# Fitting a nanobody to a strand edge and a nonpolar helical patch

An exposed strand offers backbone hydrogen bonds, a leucine-rich helical patch offers nonpolar surface, and charged side chains nearby need either water or a partner. A site on a pentapeptide repeat-containing protein from Christiangramia posed all three problems to a nanobody. Every structure and binding outcome here came from prediction, and none from measurement.

Target sequence: MGLSFDQCEMFGFNFKAQNGIFDHSSFYKVRLPGFQAQNCSFKNVDFTEAILKEAHFKGSDFTNAIFERTELEKADLLNTSNLRLDPEVNLIKQAKLDLEALPGLLTKFSLNIKQ

Starting nanobody: DVQLVESGGGLVQAGGSLRLSCAASGFTSSNSVMYWGRQAPGKGREWVSGIVSFNGITAYASSVKGRFTISRDNAKNTLYLQMNNLKPEDTALYYCVKLSGLPISDKRVVIEFDYWGQGTQVTVSS

Structure prediction before any mutation:
Amino acid sequence: MGLSFDQCEMFGFNFKAQNGIFDHSSFYKVRLPGFQAQNCSFKNVDFTEAILKEAHFKGSDFTNAIFERTELEKADLLNTSNLRLDPEVNLIKQAKLDLEALPGLLTKFSLNIKQ
Amino acid sequence: DVQLVESGGGLVQAGGSLRLSCAASGFTSSNSVMYWGRQAPGKGREWVSGIVSFNGITAYASSVKGRFTISRDNAKNTLYLQMNNLKPEDTALYYCVKLSGLPISDKRVVIEFDYWGQGTQVTVSS
Repeated sequence: MGLSFDQCEMFGFNFKAQNGIFDHSSFYKVRLPGFQAQNCSFKNVDFTEAILKEAHFKGSDFTNAIFERTELEKADLLNTSNLRLDPEVNLIKQAKLDLEALPGLLTKFSLNIKQ
Repeated sequence: DVQLVESGGGLVQAGGSLRLSCAASGFTSSNSVMYWGRQAPGKGREWVSGIVSFNGITAYASSVKGRFTISRDNAKNTLYLQMNNLKPEDTALYYCVKLSGLPISDKRVVIEFDYWGQGTQVTVSS
């Protein structure tokens, strides 16, 4: 478990800089609509029950990030990498995605490429 | 609107096979994710298998790997699940889901809606 960003006001952070690193942090139950987080690293971050409507994650890396009951409506998820989330338990309506990101919506299970 | 209608369920003996179909009607986009889920009595919903429509990448739950095959006929807007070597634990209501992506530019989409079928019952007797 990394740093907690609960109740943090993110508008003062410079998220337009490249290579911001939040790896192993917790955003559990954070409320950050419109969160500006371009080109950040969120490896192993817990976004469980986070409210991130209209967040800007363009270019960010979500390797092993946890999305459970996360609100991502209208979020900009373009050019993200390693996004994996279950659309049955997360709110992603009107989120923007690359076509190449769509396989990450199939499941949190490993892909069965041989089938 | 898009409607999903599942068919092909029924009663089958263990070791048997069934082929489920999920026909989509109305306006549909090839930029979608489709999957089969199932719900056995008294249990939560379980993801079974999914496919990304534009490139055909598939995924399977470990419980059905090697026995079930997902496929899609894009011309007919129909999703299929071929189920072989059925077991009593496969007994469930099988439903299909479609996440439609509206194109916003080359290779980029907005997720519009998730559409759910009403399901088709599969019962596997021992």

Residues are numbered sequentially along each chain, without an antibody numbering scheme. Each candidate was made from, and compared with, the template, meaning the best design so far.

## CDR1 and the CDR3 strand

The first candidate combined p.Asn31Asp and p.Tyr35Ser in CDR1, and predicted binding was much weaker. Asn31 had rested against target Leu99, while Tyr35 had hydrogen-bonded to target Glu88. The candidate could not be placed reliably on the target. Either a charge beside leucine or the loss of the aromatic side chain might have been responsible.

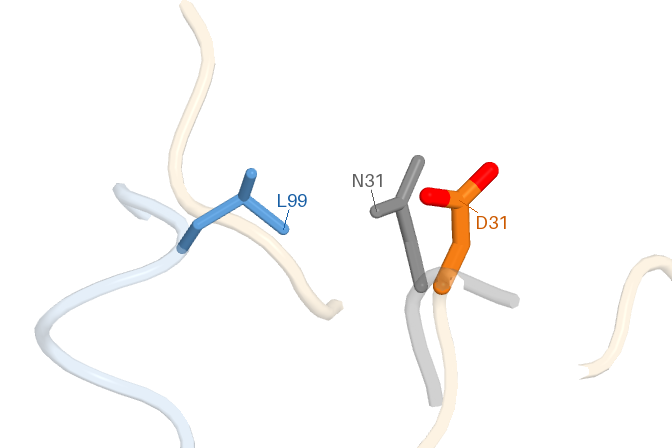
The p.Asn31Asp mutation overlaid on the template pose near target Leu99, with the old side chain gray, the new orange and the target blue. Throughout, dashed lines are the polar contacts of just the one model drawn; the text goes by what most predictions agree on, which may be fewer bonds.

Pairing p.Gly56Asp in CDR2 with p.Val110Met in CDR3 gave stronger predicted binding. Position 56 made no consistent contact before or after, and Met110 lay against target Gln94 as valine had. Elsewhere, binder Tyr35 left target Glu88 to hydrogen-bond with the backbone of target Leu105 and touch Leu106, which binder Trp47 released. Neither mutation could be credited alone, and both entered the template.

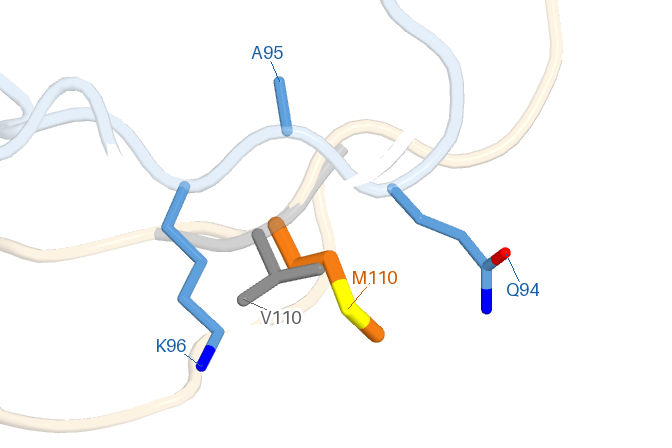
The p.Val110Met mutation beside target Gln94, Ala95 and Lys96.

With p.Arg108Trp and p.Met110Leu in CDR3, predicted binding became far weaker. Arg108 had touched target Leu78 and formed a salt bridge with Asp98, while Met110 had met target Gln94. No dependable pose emerged. Tryptophan cannot replace an ion pair, although the leucine may also have contributed.

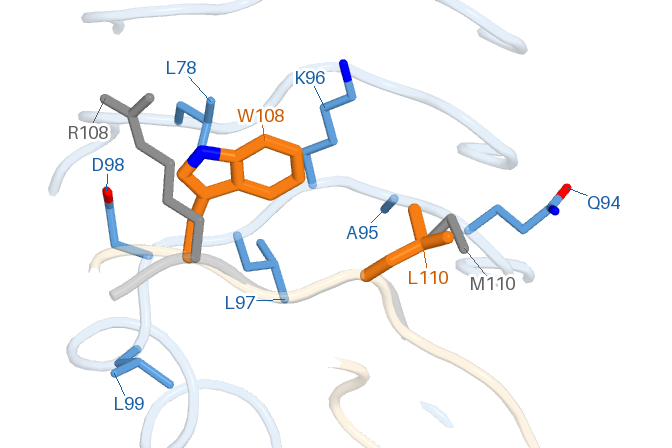
The p.Arg108Trp and p.Met110Leu mutations with target Leu78, Gln94 and Asp98.

## Nonpolar contacts around the target leucines

The CDR1 mutation p.Val33Met weakened predicted binding sharply. Valine had contacted target Leu102 and Leu106; methionine met Leu105 and Leu106 instead, and binder Tyr35 lost its contacts with that pair. The longer chain probably disturbed a patch suited to something compact, despite being nonpolar itself.

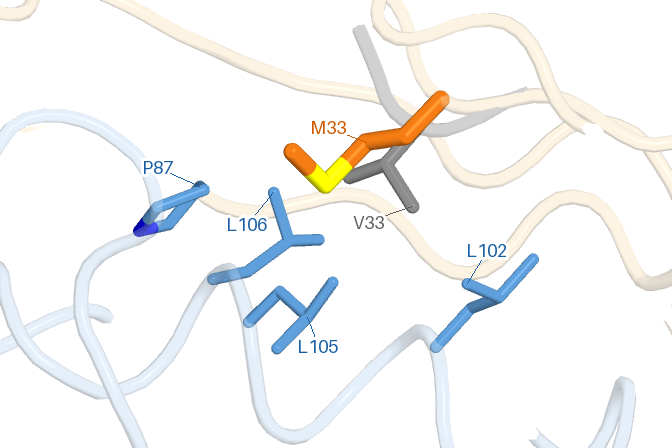
The p.Val33Met mutation among target Pro87, Leu102, Leu105 and Leu106.

Predicted binding was much weaker after p.Ile111Thr in CDR3. Isoleucine had packed against target Ile92 and Leu97 while its backbone hydrogen-bonded to those of Gln94 and Ala95. Threonine has the same backbone groups, yet the candidate found no convincing pose. This suggested that the strand pairing needed nonpolar support that a smaller, hydroxyl-bearing side chain could not give.

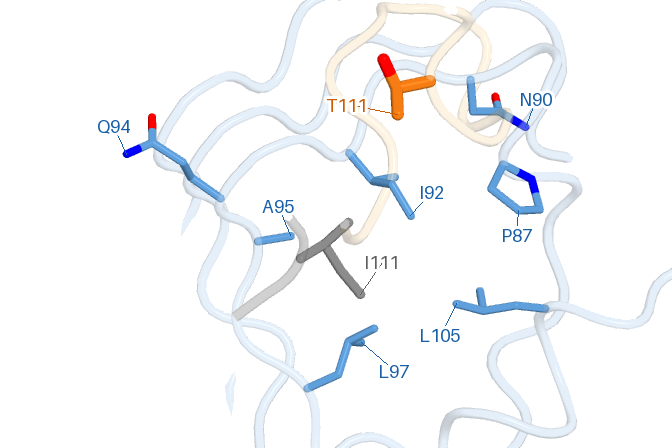
The p.Ile111Thr mutation overlaid on the template pose near target Ile92, Gln94, Ala95 and Leu97.

Nearby in CDR3, p.Val109Ile strengthened predicted binding. Isoleucine preserved valine's backbone hydrogen bond to target Leu97 and its packing against Leu97 and Leu99, and it also reached Leu102. The extra carbon apparently filled space between the target's strand and helix while retaining the beta branching that suits an extended backbone. Ile109 was carried forward.

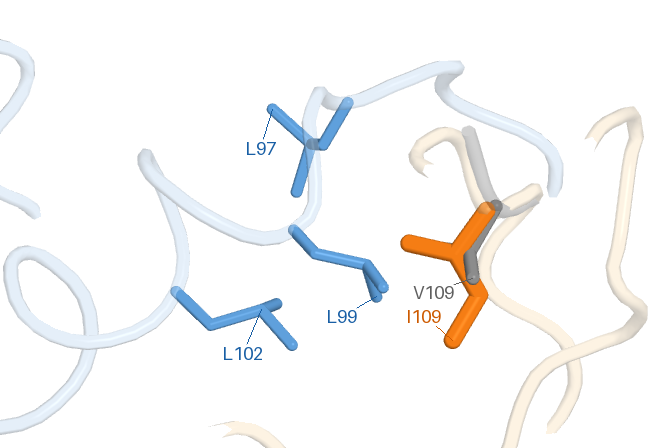
The p.Val109Ile mutation with target Leu97, Leu99 and Leu102.

## CDR2 and the flanks of CDR3

The candidate bearing p.Ile57Thr in CDR2 showed weaker predicted binding. Isoleucine had touched target Pro103 and the terminal Ile113, Lys114 and Gln115, whereas threonine kept only Ile113. Binder Ala61 gained contact with target Phe109, and binder Arg108 no longer sat near the like charge of target Lys58, but these shifts seemingly did not repay the lost packing.

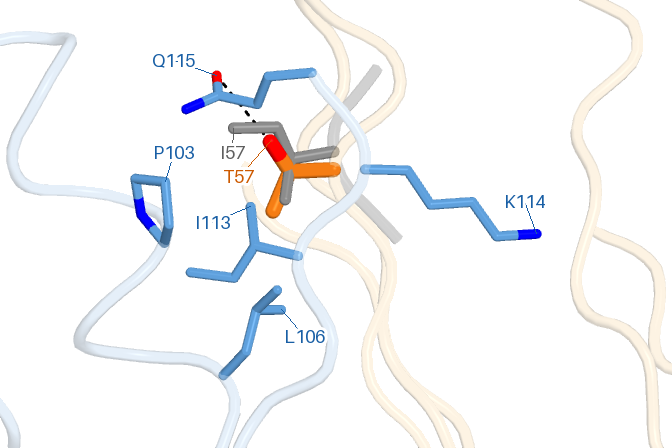
The p.Ile57Thr mutation near target Pro103, Ile113, Lys114 and Gln115.

Together, p.Thr58Ser in CDR2 and p.Phe113Glu in CDR3 made predicted binding stronger. Thr58 had only grazed target Leu106 and the terminal segment, and serine grazed Leu106 alone. Glu113 retained phenylalanine's contact with target Lys93 and added a salt bridge to it. Charge pairing was a plausible explanation, though the mutations were not separated. Both joined the template.

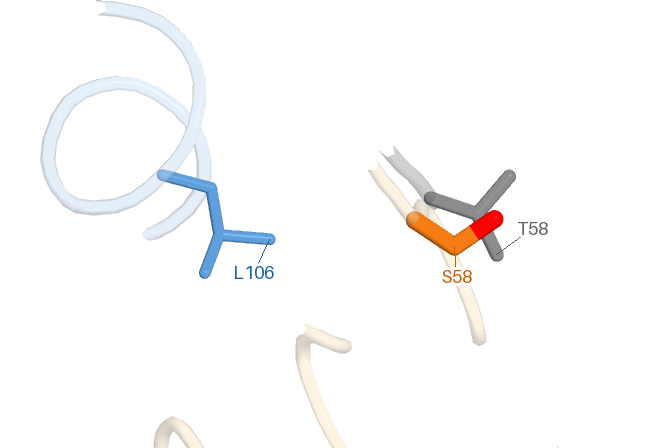
The p.Thr58Ser mutation beside target Leu106.

Combining p.Ala59Leu in CDR2 with p.Ile104Pro in CDR3 left predicted binding far weaker. Ala59 had brushed target Leu106 and Ser110, and Ile104 had leaned on target Lys96. Leucine may have crowded the helical patch, or proline may have bent the loop; without a trustworthy pose, the cause remained open.

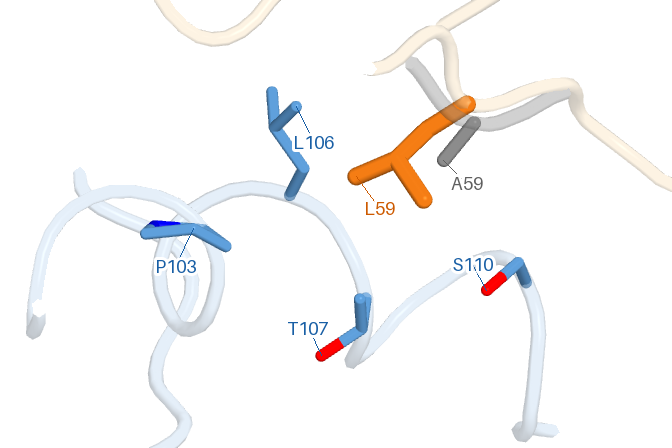
The p.Ala59Leu mutation overlaid on the template pose near target Pro103, Leu106, Thr107 and Ser110.

For p.Asn31Thr in CDR1 with p.Asn55Phe in CDR2, predicted binding was weaker. Position 31 still touched target Leu99. Asn55 had scarcely reached target Pro103, whereas phenylalanine covered Leu99, Glu100 and Pro103, but neighboring binder Phe54 lost target Leu102. The new contacts may have come at the expense of a more valuable one.

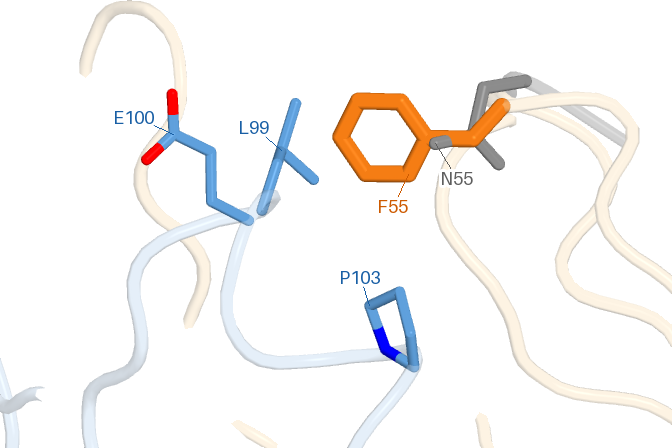
The p.Asn55Phe mutation with target Leu99, Glu100 and Pro103.

On its own, p.Phe54Leu in CDR2 weakened predicted binding. The aromatic ring had spanned target Leu99 and Leu102, while leucine reached only Leu99. As in the preceding candidate, position 54 lost Leu102, supporting the inference that the ring's reach mattered.

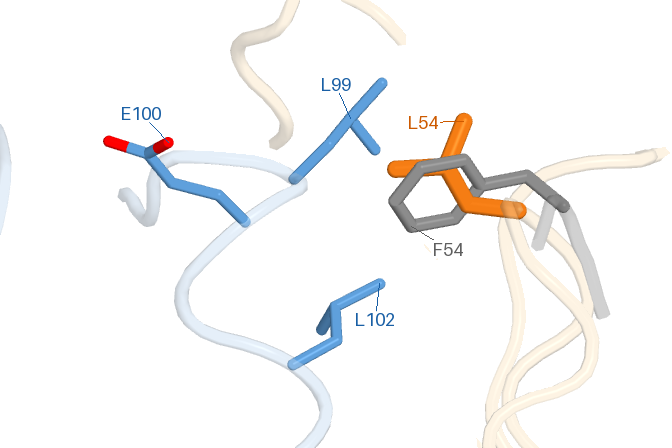
The p.Phe54Leu mutation beside target Leu99, Glu100 and Leu102.

## The paired strand and the adjoining helix

Restoring the starting CDR3 residues through p.Ile109Val and p.Met110Val produced weaker predicted binding. Val110 still met target Gln94, and Val109 kept the backbone bond and packing along the strand but fell short of target Leu102. This agreed with the earlier isolated change at 109, while leaving methionine's contribution unresolved.

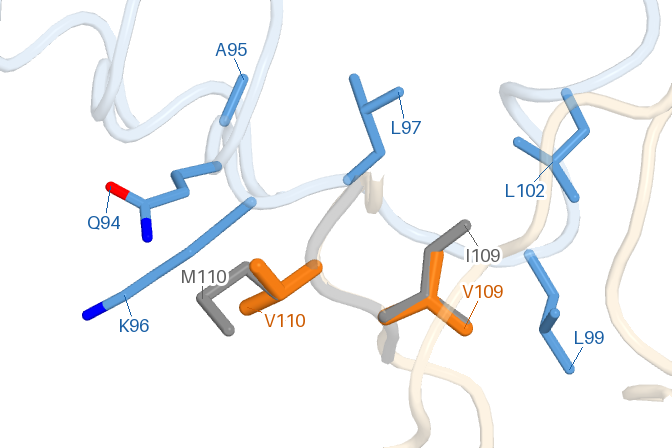
The p.Ile109Val and p.Met110Val mutations with target Gln94, Leu97, Leu99 and Leu102.

When CDR3 carried p.Leu99Met and p.Ile109Leu, predicted binding was much weaker. The binder's Leu99 had contacted target Pro87, and Ile109 had bridged target Leu97, Leu99 and Leu102. No reliable arrangement was found. Since both mutations preserved nonpolar character, shape probably mattered at one or both positions.

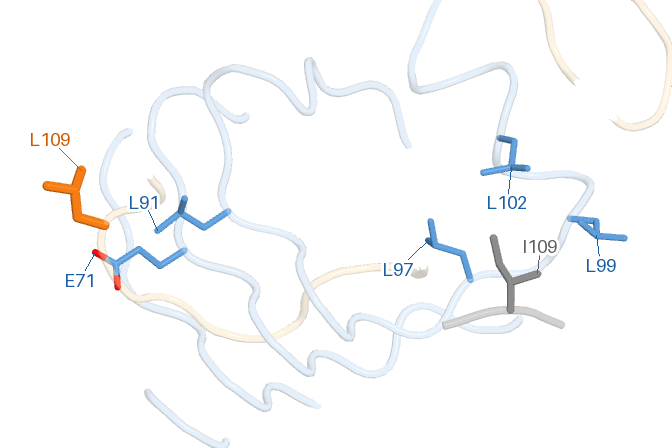
The p.Ile109Leu mutation overlaid on the template pose near target Leu97, Leu99 and Leu102.

In CDR2, p.Gly50Ser greatly weakened predicted binding. Glycine had made only glancing contact with target Leu106; serine pressed against it and hydrogen-bonded to its backbone, while binder Val33 lost a contact it had acquired with target Leu105. The contacts did not readily explain so large a decline, though crowding or the cost of burying a hydroxyl might have.

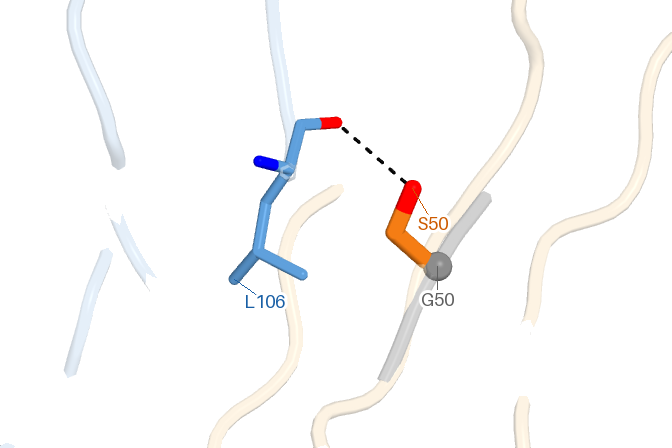
The p.Gly50Ser mutation beside target Leu106.

## The charged residues of CDR3

The pair p.Lys107Ile and p.Met110Tyr resulted in far weaker predicted binding. Lys107 had both packed against target Leu99 and paired with its backbone, and Met110 had touched target Gln94. The candidate's placement was uncertain. Branching or lost charge at 107, or a bulky ring at 110, could have upset the strand pairing.

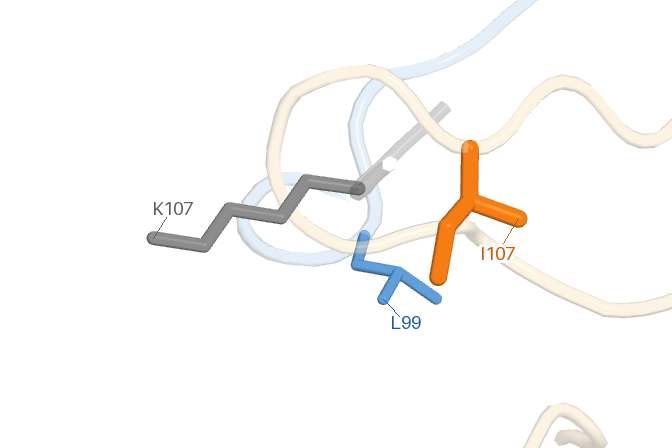
The p.Lys107Ile mutation overlaid on the template pose near target Leu99.

After p.Glu113Asp, predicted binding was much weaker. Glutamate had lain along target Lys93 and formed a salt bridge with it, whereas the aspartate candidate had no credible pose. Charge alone was evidently insufficient. Because phenylalanine had also packed there, the position seemed to require a reach that aspartate lacked.

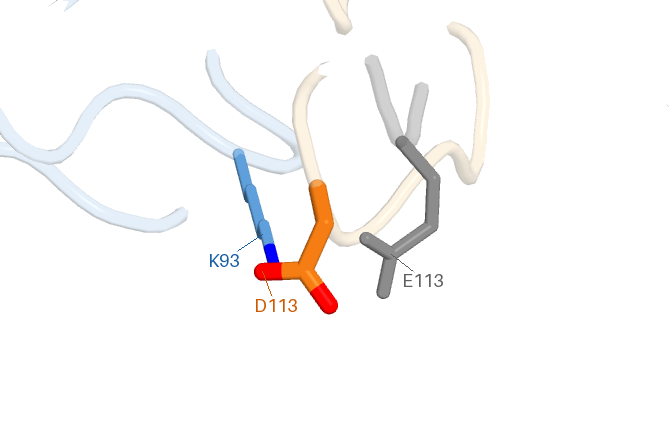
The p.Glu113Asp mutation overlaid on the template pose near target Lys93.

Introducing p.Leu99Ile with p.Arg108Asp made predicted binding far weaker. In this template, binder Leu99 touched target Pro87, and Arg108 touched target Leu78 without its earlier salt bridge. The new complex could not be modelled confidently. Aspartate might have been repelled by target Asp98, but altered branching at 99 could not be excluded.

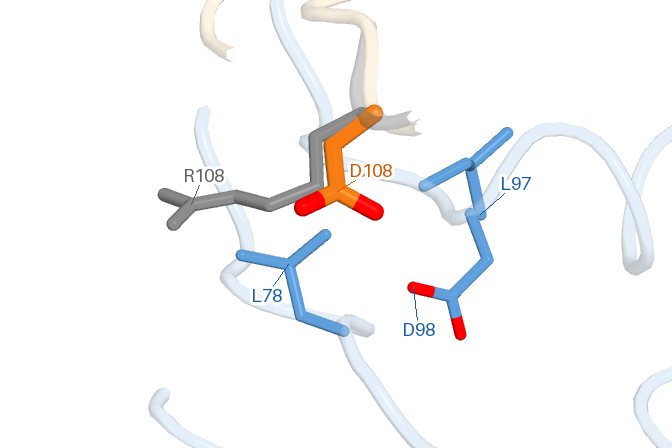
The p.Arg108Asp mutation with target Leu78, Leu97 and Asp98.

## The assembled interface

The best design carried p.Gly56Asp, p.Thr58Ser, p.Val109Ile, p.Val110Met and p.Phe113Glu. Its predicted binding was much stronger than that of the starting nanobody, with moderate confidence in the modelled interface.

Final nanobody: DVQLVESGGGLVQAGGSLRLSCAASGFTSSNSVMYWGRQAPGKGREWVSGIVSFNDISAYASSVKGRFTISRDNAKNTLYLQMNNLKPEDTALYYCVKLSGLPISDKRIMIEEDYWGQGTQVTVSS

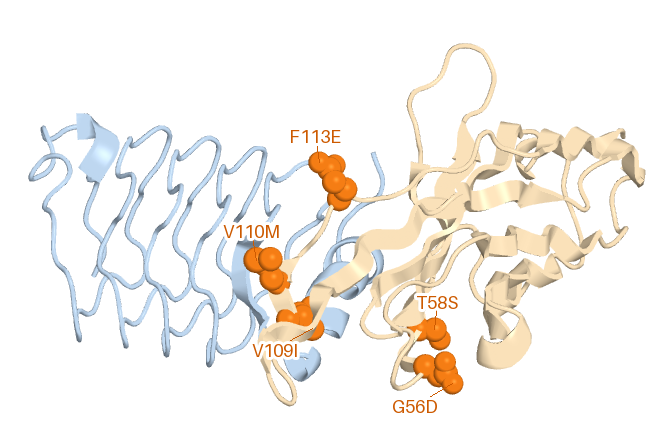
The final complex, with the target pale blue, the binder pale orange and side chains that differ from the start as orange spheres.

The predictions favored a CDR3 whose backbone paired with the target through positions 107, 109 and 111, with isoleucine at 109 and 111 covering the adjacent nonpolar side chains. At 113 they favored glutamate, long enough to lie against target Lys93 and pair with its charge. Against the helical patch, the preferred binder had compact Val33, aromatic Phe54, nonpolar Ile57 and glycine at 50. Binder Val52 on that patch, Trp47 against target Phe109 and Arg45 paired with target Glu88 also formed part of the interface but were never varied.

The predictions disfavored extra bulk at 33 or 50, threonine at 57 or 111, and shorter side chains at 54 or 109, as well as aspartate at 113. Changes to binder Leu99, Ile104, Lys107 and Arg108 also fared poorly, though only in paired mutations. Added contacts seemed most useful where they left the neighboring nonpolar packing intact.